The target is an acyl-CoA dehydrogenase from Pseudomonadota.

Target sequence: MNTDHDTISMLRDAAQRYTADHYDFLERAQVLGQGPGFSARAWRDYADFGWLALRLPEDEGGIDADAAAIGVLMESAGSRLLLEPLLASAVLGTGLLLRQGSAAQRQAWLPRLADGSVKLAFAHEDDAGAACVWRDGRLTGAKIGVLHGDIADRVIVSARNQEGDTVLCMVAAGDLVCGGYRLVDGRGAARLRFEGSRAELLGEAGRPAQDAIALALDEAAVALCAEAYGVISSLVTITCGYLKIRKQFGKPIGTNQVLQHRMVDMYLLQEETRALASAAQEALVLPLAERERVVSGARAYIGAAVRRAANDAVQMHGGLGITEELDVSHYFRRAMTIDSLFGGRDQHMERFTEHALTAGQPGERQCVPM

Starting binder sequence: MKISDVLDLFGEFNEDSFELIEYLFEVLANVSKDEEELKERYEKVFEVFKEKGPDDLIDKLEEFYKKLI

The two are predicted to dock like this:
């Protein structure tokens, strides 16, 4: 862990205070009603605070921050249901550029990521029957489920070259066909189609991208674990507050021992998620087999935990409570989205199980299906 | 959310409350990063118990914590 405890604490306090002051439920509802579905003001503020530059090297305006620092921002993204492309641009796009980009590409793009003038998305999952192929500077194919692909200024795309190698390329938003939509939690996404789109390879010609992609996807999984912790923390706070206020037969319903036990279980989901998210952050620097095992185990567990906490919160609010507690339903929608992004719980359980079966054979790497 | 905020839901503490606190700390011992964090959590719970619980349950909580660590 490179980022010290005082820096993490200061970042957490700043993010909590900013989002409490400037991202209340009414402001978020207005953002959801706007055309782009994210707050341009909030995005500029994140840039001004240096949050979009955290991961950058110190000589490029950052602090070389590790996953724990990024996790603090993602906790706020979950606890306040942020709509801005932190995961897509600050985690995935920035991470891929840092690892795969040439020196010239980093010099061209990192300053614009840091000041928020460029937003990135990562288009990885091929549409069935339309696998992306890069040939002679052109990209053809289609990608699905591109988080924030509807608002990205440039998209990093995984593709196959003529040799069959996995490469990364960058495509300007004006050079692709975008079918934008909203996820159930209100964040934007897109199906992207490339019809001979001009596409610049990231890095030196012929440089394989598979390891950079695998690490970026694990970084995204770890960020989602922190986001889930933020969601669960808010669900605990909201539900506990509701149980203290709602009365049945003249007493707050929270004095019911069955509901007390369920509330303690929700609190424990919060604390178990915190511990696992922290372990997953630490695992990113471990040898590959250990990294994948710990990250997938945490992601699979936390995906189930965030859905369970959301279901329990809804149930404890009851039918009338749900009508009166609109924010609970939005946390539930975020929980469902987190559980499904970038290889959902079932895919991570499969990877975790496979590593448990093969962990005793050093040097052996299983093939990852395309 | 802090553990003390959750415990504010509890009206008067009784044997069922104590059993639930034992369960809580058995899990927290596994997820706390070190003994100092576990002790900090215990002290917050203990403060709530001193305000709400009968003296014999406070004594039982102290004995439980000694056994836990």
């Amino acid at each position: 862990m490179n980022t010290d405890h005082d820096t993490i604490s200061m970042l957490r306090d700043a993010a909590q205070r900013y989002t409490a002051d400037h991202y209340d439920f009414l402001e978020r509802a207005q953002v959801l009603g706007q055309g782009p579905g994210f707050s341009a003001r909030a995005w500029r503020d994140y840039a001004d605070f240096g949050w979009l530059a955290l991961r950058l090297p110190e000589d490029e305006g950052g602090i070389d921050a590790d996953a724990a620092a990024i996790g603090v921002l993602m906790e706020s993204a979950g606890s306040r249901l942020l709509l801005e492309p932190l995961l897509a641009s600050a985690v995935l796009g920035t991470g891929l550029l840092l690892r795969q980009g040439s020196a010239a590409q980093r010099q061209a793009w990192l300053p614009r990521l840091a000041d928020g003038s460029v937003k990135l998305a990562f288009a990885h999952e091929d549409d069935a029957g339309a696998a992306c192929v890069w040939r002679d500077g052109r990209l053809t194919g289609a990608k699905i489920g591109v988080l924030h692909g509807d608002i990205a200024d440039r998209v990093i795309v995984s593709a196959r070259n003529q040799e069959g190698d996995t490469v990364l390329c960058m495509v300007a938003a004006g050079d692709l066909v975008c079918g934008g939509y909203r996820l159930v939690d209100g964040r934007g996404a897109a199906r992207l189609r490339f019809e001979g789109s001009r596409a610049e390879l990231l890095g030196e010609a012929g440089r394989p991208a598979q390891d950079a992609i695998a690490l970026a996807l694990d970084e995204a999984a770890v960020a989602l674990c922190a986001e889930a912790y933020g969601v669960i923390s808010s669900l605990v706070t909201i539900t506990c507050g509701y149980l203290k206020i709602r009365k049945q037969f003249g007493k707050p319903i929270g004095t019911n021992q069955v509901l007390q036990h369920r509330m303690v279980d929700m609190y424990l989901l919060q604390e178990e998620t915190r511990a696992l998210a922290s372990a997953a952050q630490e695992a990113l620097v471990l040898p590959l087999a250990e990294r994948e095992r710990v990250v997938s185990g945490a992601r699979a567990y936390i995906g189930a935990a965030v859905r369970r906490a959301a279901n329990d919160a809804v149930q404890m609010h009851g039918g009338l409570g749900i009508t009166e507690e609109l924010d609970v339903s939005h946390y539930f929608r975020r929980a469902m989205t987190i559980d499904s992004l970038f290889g959902g719980r079932d895919q991570h359980m499969e990877r975790f199980t496979e590593h448990a079966l093969t962990a005793g054979q050093p040097g052996e790497r299983q093939c990852v299906p395309m | 959310m802090k553990i003390s905020d959750v415990l504010d839901l509890f009206g008067e503490f009784n044997e069922d409350s104590f059993e639930l606190i034992e369960y809580l700390f058995e899990v927290l011992a596994n997820v706390s990063k070190d003994e100092e964090e576990l002790k900090e959590r215990y002290e917050k719970v203990f403060e709530v118990f001193k305000e709400k619980g009968p003296d014999d349950l406070i004594d039982k909580l102290e004995e439980f914590y000694k056994k836990l660590i």

All structures and effects on binding described here come from computer predictions of the interface, and none was measured.

## Candidate 1: N14->L

Predicted binding to the target under N14->L was severely impaired. In the starting design, our first template, binder N14 sat in the loop before the second helix and only grazed target Q257. With leucine there, the binder could no longer be placed reliably on the target. So faint a contact hardly explains the loss, but asparagine often steadies loops by hydrogen bonding to nearby backbone, which a leucine side chain cannot do.

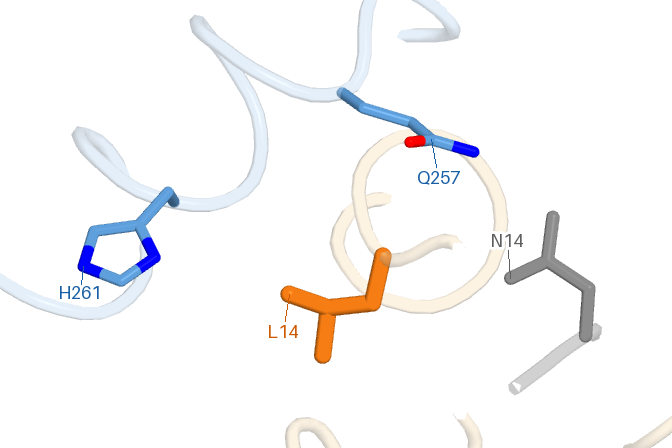
N14->L overlaid on the template's pose near target Q257 and H261, with the old side chain in gray, the new one in orange and target residues in blue. Here and below, any dashes link polar atoms that lie close in one sampled model; the text goes by what most predictions agree on, which may be fewer bonds.

## Candidate 2: N14->M

Compared with the template, N14->M was predicted to reduce affinity sharply. Methionine is unbranched and more flexible than leucine, yet the light touch on target Q257 again gave way to an uncertain binding position. Two differently shaped hydrophobic residues had the same effect, which suggests that this binder loop depends on asparagine's small size or polarity.

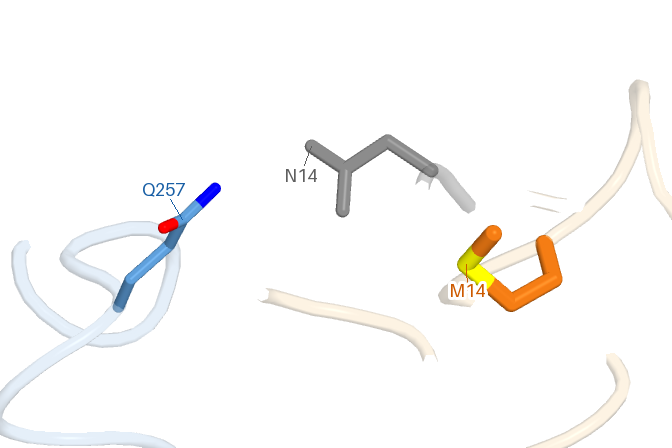
N14->M superimposed on the template's pose, with target Q257.

## Candidate 3: R41->K

On this prediction, R41->K would make binding much stronger. Binder R41, in the third helix, lay against target E271 and formed a salt bridge with it, while sitting close to the like charge of target R274. Lysine kept all of these relationships. The only new feature was that binder E37 came near target E271, a pairing of negative charges that would not be expected to help.

The contacts therefore do not explain the gain, though lysine's smaller charged tip may fit more easily beside the target's arginine. This candidate became the template.

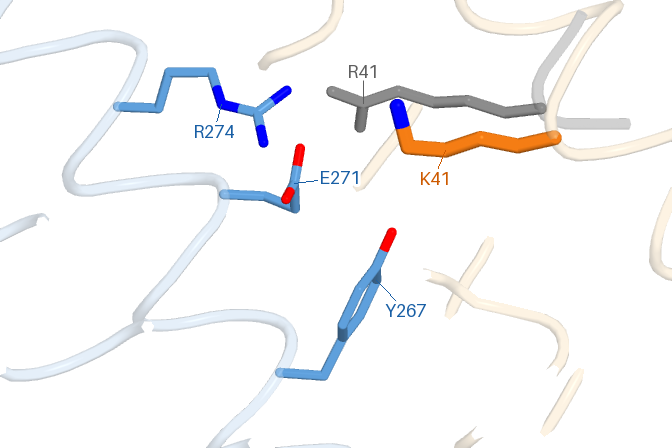
R41->K with target Y267, E271 and R274.

## Candidate 4: S17->L

Versus the new template, S17->L bound far worse in the prediction. Binder S17, early in the second helix, had no consistent contact with the target, and the leucine variant had no dependable binding pose. There was no direct interaction to lose, so the cause is unclear. A bulky side chain may have crowded the interface or disturbed the junction between loop and helix.

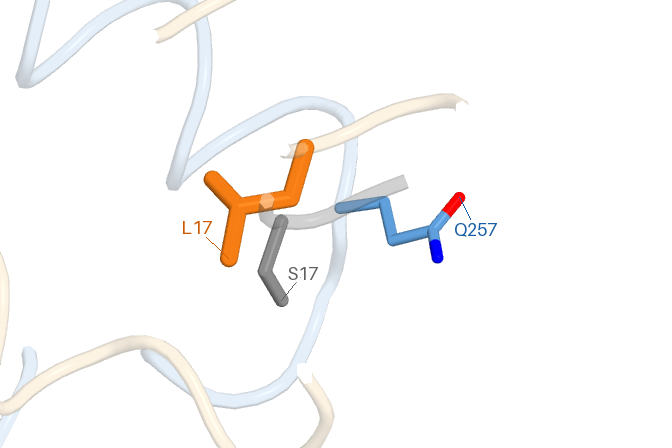
S17->L with target Q257.

## Candidate 5: F10->S

With F10->S, the binder's modelled hold on the target became much looser. Binder F10 lay in the loop after the first helix and rested against target Q260. Although glutamine is polar, its methylene groups and flat amide offer a surface for an aromatic ring. Serine has little with which to cover that surface, and the variant had no well-defined position on the target.

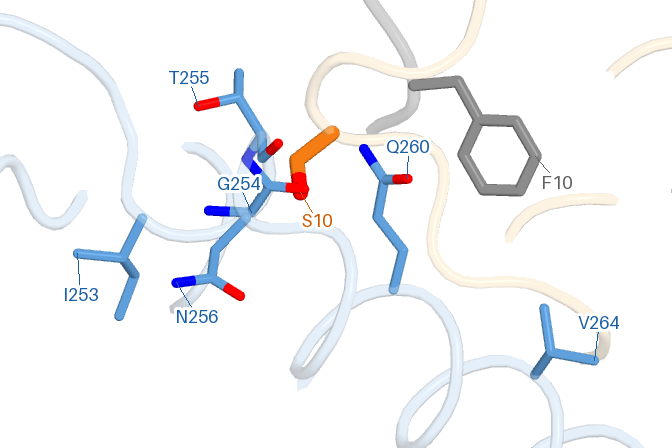
F10->S overlaid on the template's pose, with target I253, G254, T255, N256, Q260 and V264.

## Candidate 6: F10->N

Computed binding under F10->N was heavily impaired. Asparagine is larger than serine and could in principle hydrogen bond with target Q260, but replacing the ring with an amide also left the binding pose unresolved. Together, these substitutions suggest that binder position 10 needs hydrophobic bulk, whether to cover the target or to hold its own loop in shape.

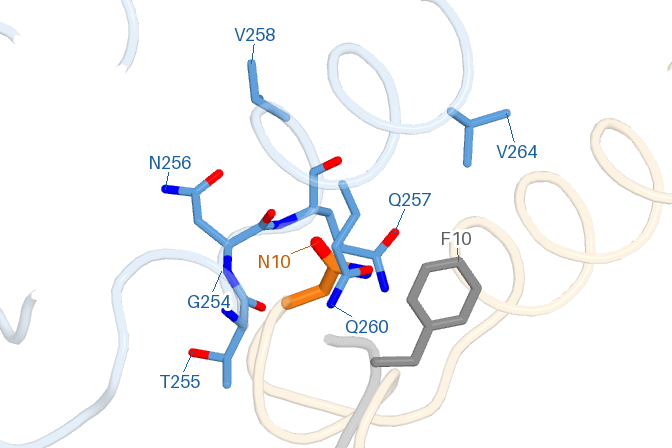
F10->N placed on the template's pose, with target G254, T255, N256, Q257, V258, Q260 and V264.

## Candidate 7: D16->N

Relative to the template, D16->N was predicted to lower affinity greatly. Binder D16 sat near the start of the second helix, against target Q257, and the asparagine variant could not be docked with any certainty. This mutation keeps the shape but removes the negative charge and turns a hydrogen bond acceptor into a donor. The carboxylate itself probably mattered, perhaps for the polar target surface, or perhaps because negative charge stabilizes the beginning of a helix.

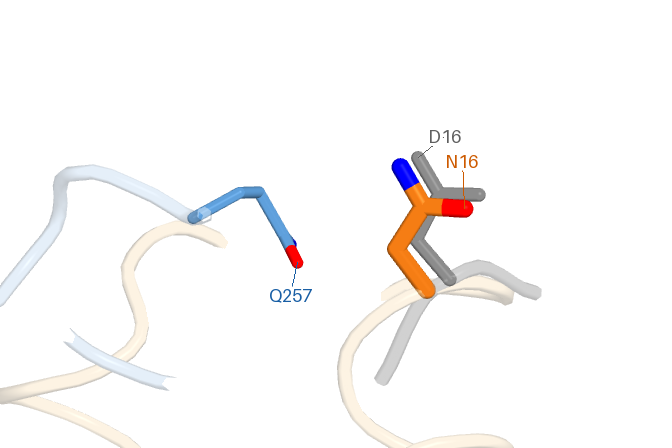
D16->N superimposed on the template's pose, with target Q257.

## Candidate 8: G11->E

By this prediction, G11->E would make binding stronger. Binder G11, next to F10 in the loop, made no lasting contact with the target. Glutamate supplied a side chain that reached target T255 and lay against it. The added contact is a plausible source of the gain, and replacing glycine may also have made the loop less floppy. This candidate became the template, carrying R41->K + G11->E.

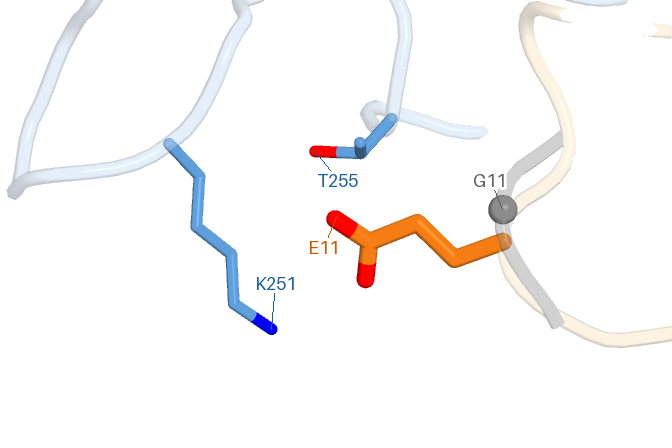
G11->E with target K251 and T255.

## Candidate 9: K41->E

Against this template, K41->E was modelled to bind far worse. Reversing the charge removed the binder's salt bridge to target E271, and the new glutamate merely brushed target Y267. Any attraction to nearby target R274 evidently did not compensate.

The changes reached the other end of the binder, where M1 lost its backbone hydrogen bond to target Q270 and D8 lost its salt bridge to target K244. Binder L20 also left target Q260. Binder V6, F10 and V31 picked up contacts with target M263, V264 and A275, respectively, without rescuing the design. The likely lesson is that position 41 should complement target E271.

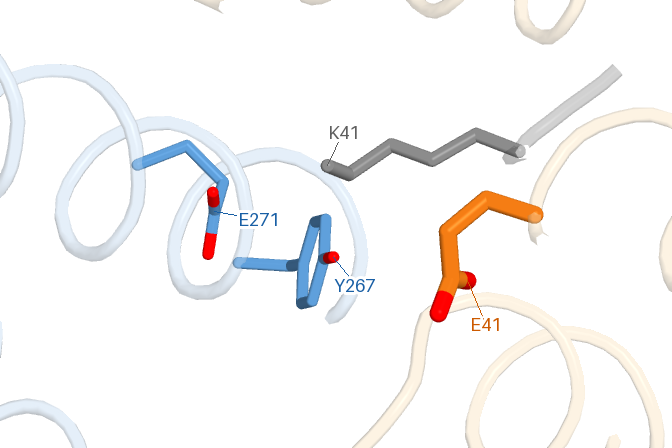
K41->E with target Y267 and E271.

## Candidate 10: L9->H

The predicted effect of L9->H was a much looser grip on the target. Binder L9, at the end of the first helix, nestled among target C240, L243, K244, G254 and M263, while its backbone hydrogen bonded to target Q260. With histidine, no trustworthy pose emerged. This largely nonpolar pocket suits an aliphatic side chain, and a flat, polar ring probably fitted poorly while carrying nitrogens that are costly to bury.

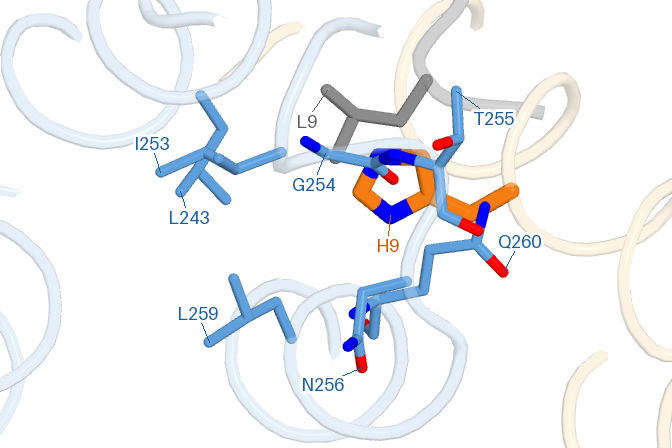
L9->H overlaid on the template's pose, with target L243, I253, G254, T255, N256, L259 and Q260.

## Candidate 11: D8->E

Under D8->E, predicted binding was impaired. Binder D8, in the first helix, formed a salt bridge with target K244. Glutamate kept the charge but only skimmed target K244 and K247. Farther away, binder Y23 lost contact with target H261 and V264, while binder V31 gained target A275. The extra methylene seems to have put the carboxylate in a poorer position, a reminder that salt bridges depend on reach as well as charge.

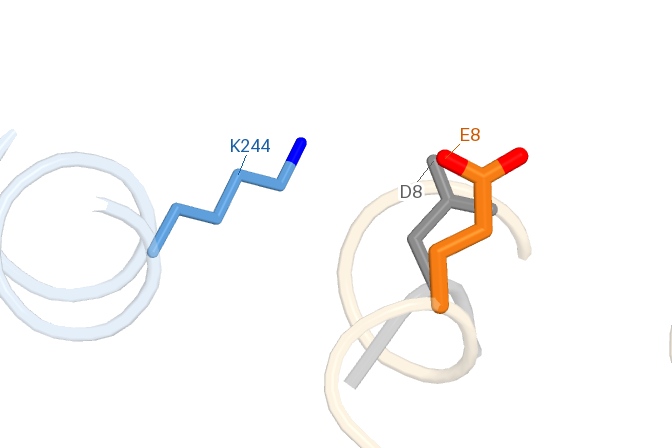
D8->E with target K244.

## Candidate 12: L20->F

Compared with the template, L20->F was expected to cut affinity substantially. Binder L20, in the second helix, fitted against target Q260, H261 and V264. Phenylalanine kept H261 and V264 but lost Q260. One helical turn along, binder Y23 lost its contacts with target H261 and V264 and its hydrogen bond to target D265.

There were gains too, with binder V6 meeting target M263 and V264, and binder F10 meeting target H261. The larger ring may have forced the helix into a less favorable seat, although the contacts alone do not establish this.

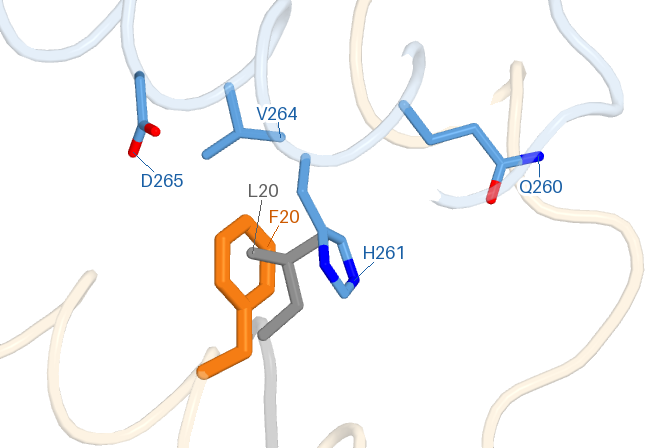
L20->F with target Q260, H261, V264 and D265.

## Candidate 13: L24->A

According to the prediction, L24->A would strengthen binding. Binder L24, in the middle of the second helix, touched target V264, Y267 and L268, whereas alanine reached only L268. Other binder residues took up the vacated surface: V6 met target M263 and V264, and L28 met target Y267. Meanwhile, binder L20 lost target Q260, and binder Y23 lost target H261 and V264.

A smaller side chain may have let the first two helices settle more comfortably around the target's hydrophobic ridge. Several of these shifts also accompanied L20->F, however, so they cannot explain the gain by themselves. This candidate became the template, adding L24->A to R41->K + G11->E.

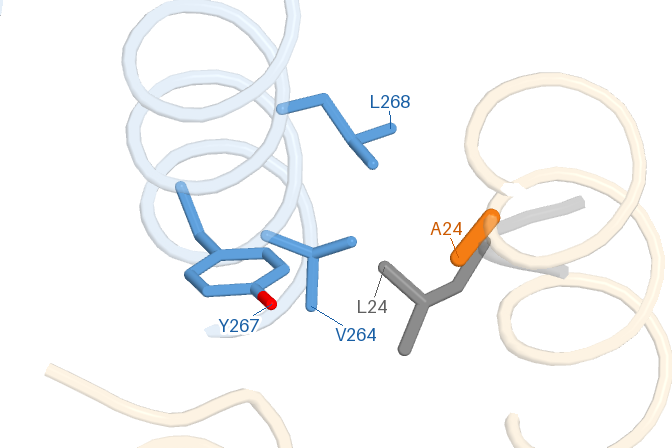
L24->A with target V264, Y267 and L268.

## Candidate 14: Y23->K

Versus the updated template, Y23->K bound about equally well in the prediction. By now, binder Y23 in the second helix leaned only on target L268. Lysine made no persistent contact and formed no steady salt bridge with target D265. The ring apparently contributed little in this arrangement, perhaps because binder A24, V27 and L28 also covered target L268. The template kept its tyrosine.

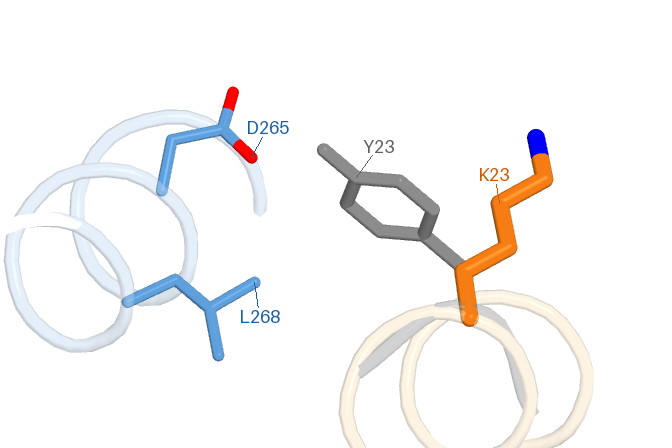
Y23->K with target D265 and L268.

## Candidate 15: K2->E

With K2->E, the computed hold on the target was neither appreciably tighter nor looser. Both side chains, at the binder's N-terminal end, made only glancing contact with target Y267. Binder I3 gained a contact with target V264 and binder K41 a hydrogen bond to target Y267, while binder D5 lost its backbone hydrogen bond to target K244. Tolerance of a charge reversal suggests that position 2 is peripheral. The mutation was not carried forward.

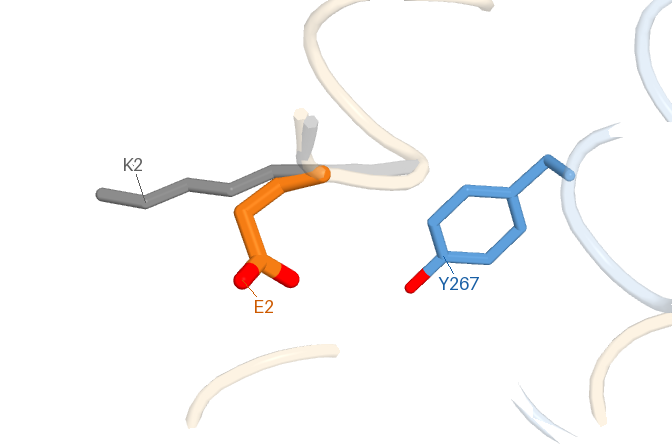
K2->E with target Y267.

## Candidate 16: D16->S

Modelled binding under D16->S was impaired. In this template, binder D16 rested against target Q257 and hydrogen bonded to both Q257 and H261. The shorter serine only just reached those residues and lost the bonds. The penalty was milder than for D16->N, though that was tested on an earlier template. Both results point to a preference for the carboxylate, and the template kept D16.

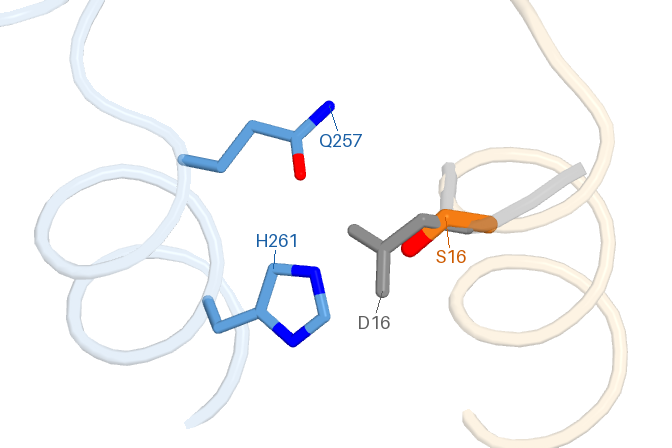
D16->S with target Q257 and H261.

## What the target favors

The best design was candidate 13, carrying R41->K + G11->E + L24->A. It was predicted to bind far better than the starting design, with a confidently modelled interface.

Final binder sequence: MKISDVLDLFEEFNEDSFELIEYAFEVLANVSKDEEELKEKYEKVFEVFKEKGPDDLIDKLEEFYKKLI

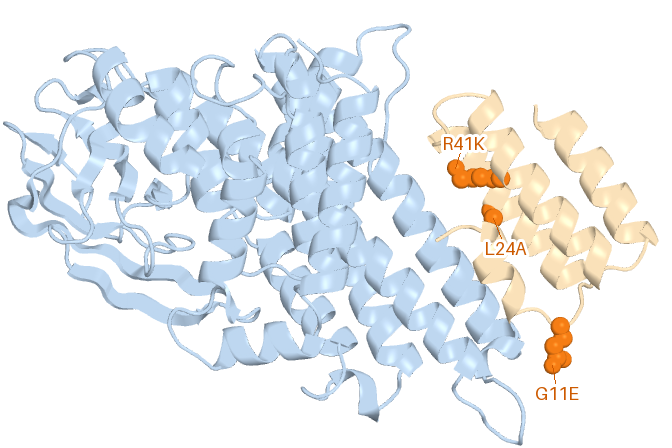
The whole final complex, with the target in pale blue, the binder in pale orange and side chains that differ from the start as orange spheres.

The predictions favor a hydrophobic center with carefully placed charges around it. Binder L9 suits the pocket formed by target C240, L243 and M263, with the F10 ring beside it on target Q260. Target V264, Y267 and L268 are covered by binder I3, V6, L20, A24, V27 and L28, although only positions 20 and 24 of that group were varied. Size mattered at both: leucine was preferred to phenylalanine at 20, and alanine to leucine at 24.

Around this center, the models favor lysine at binder position 41 for target E271, aspartate at 8 for target K244, and aspartate at 16 for target Q257 and H261. Glutamate at 11 lies against target T255 and, in the final model, also forms a salt bridge with target K251. Binder positions 2 and 23 appear more tolerant.

The predictions argue against polar replacements at binder positions 9 and 10, large hydrophobic residues at 14 and 17, and a negative charge at 41. They also favor leaving the aspartates at 8 and 16 in place, since even their closest chemical relatives weakened predicted binding.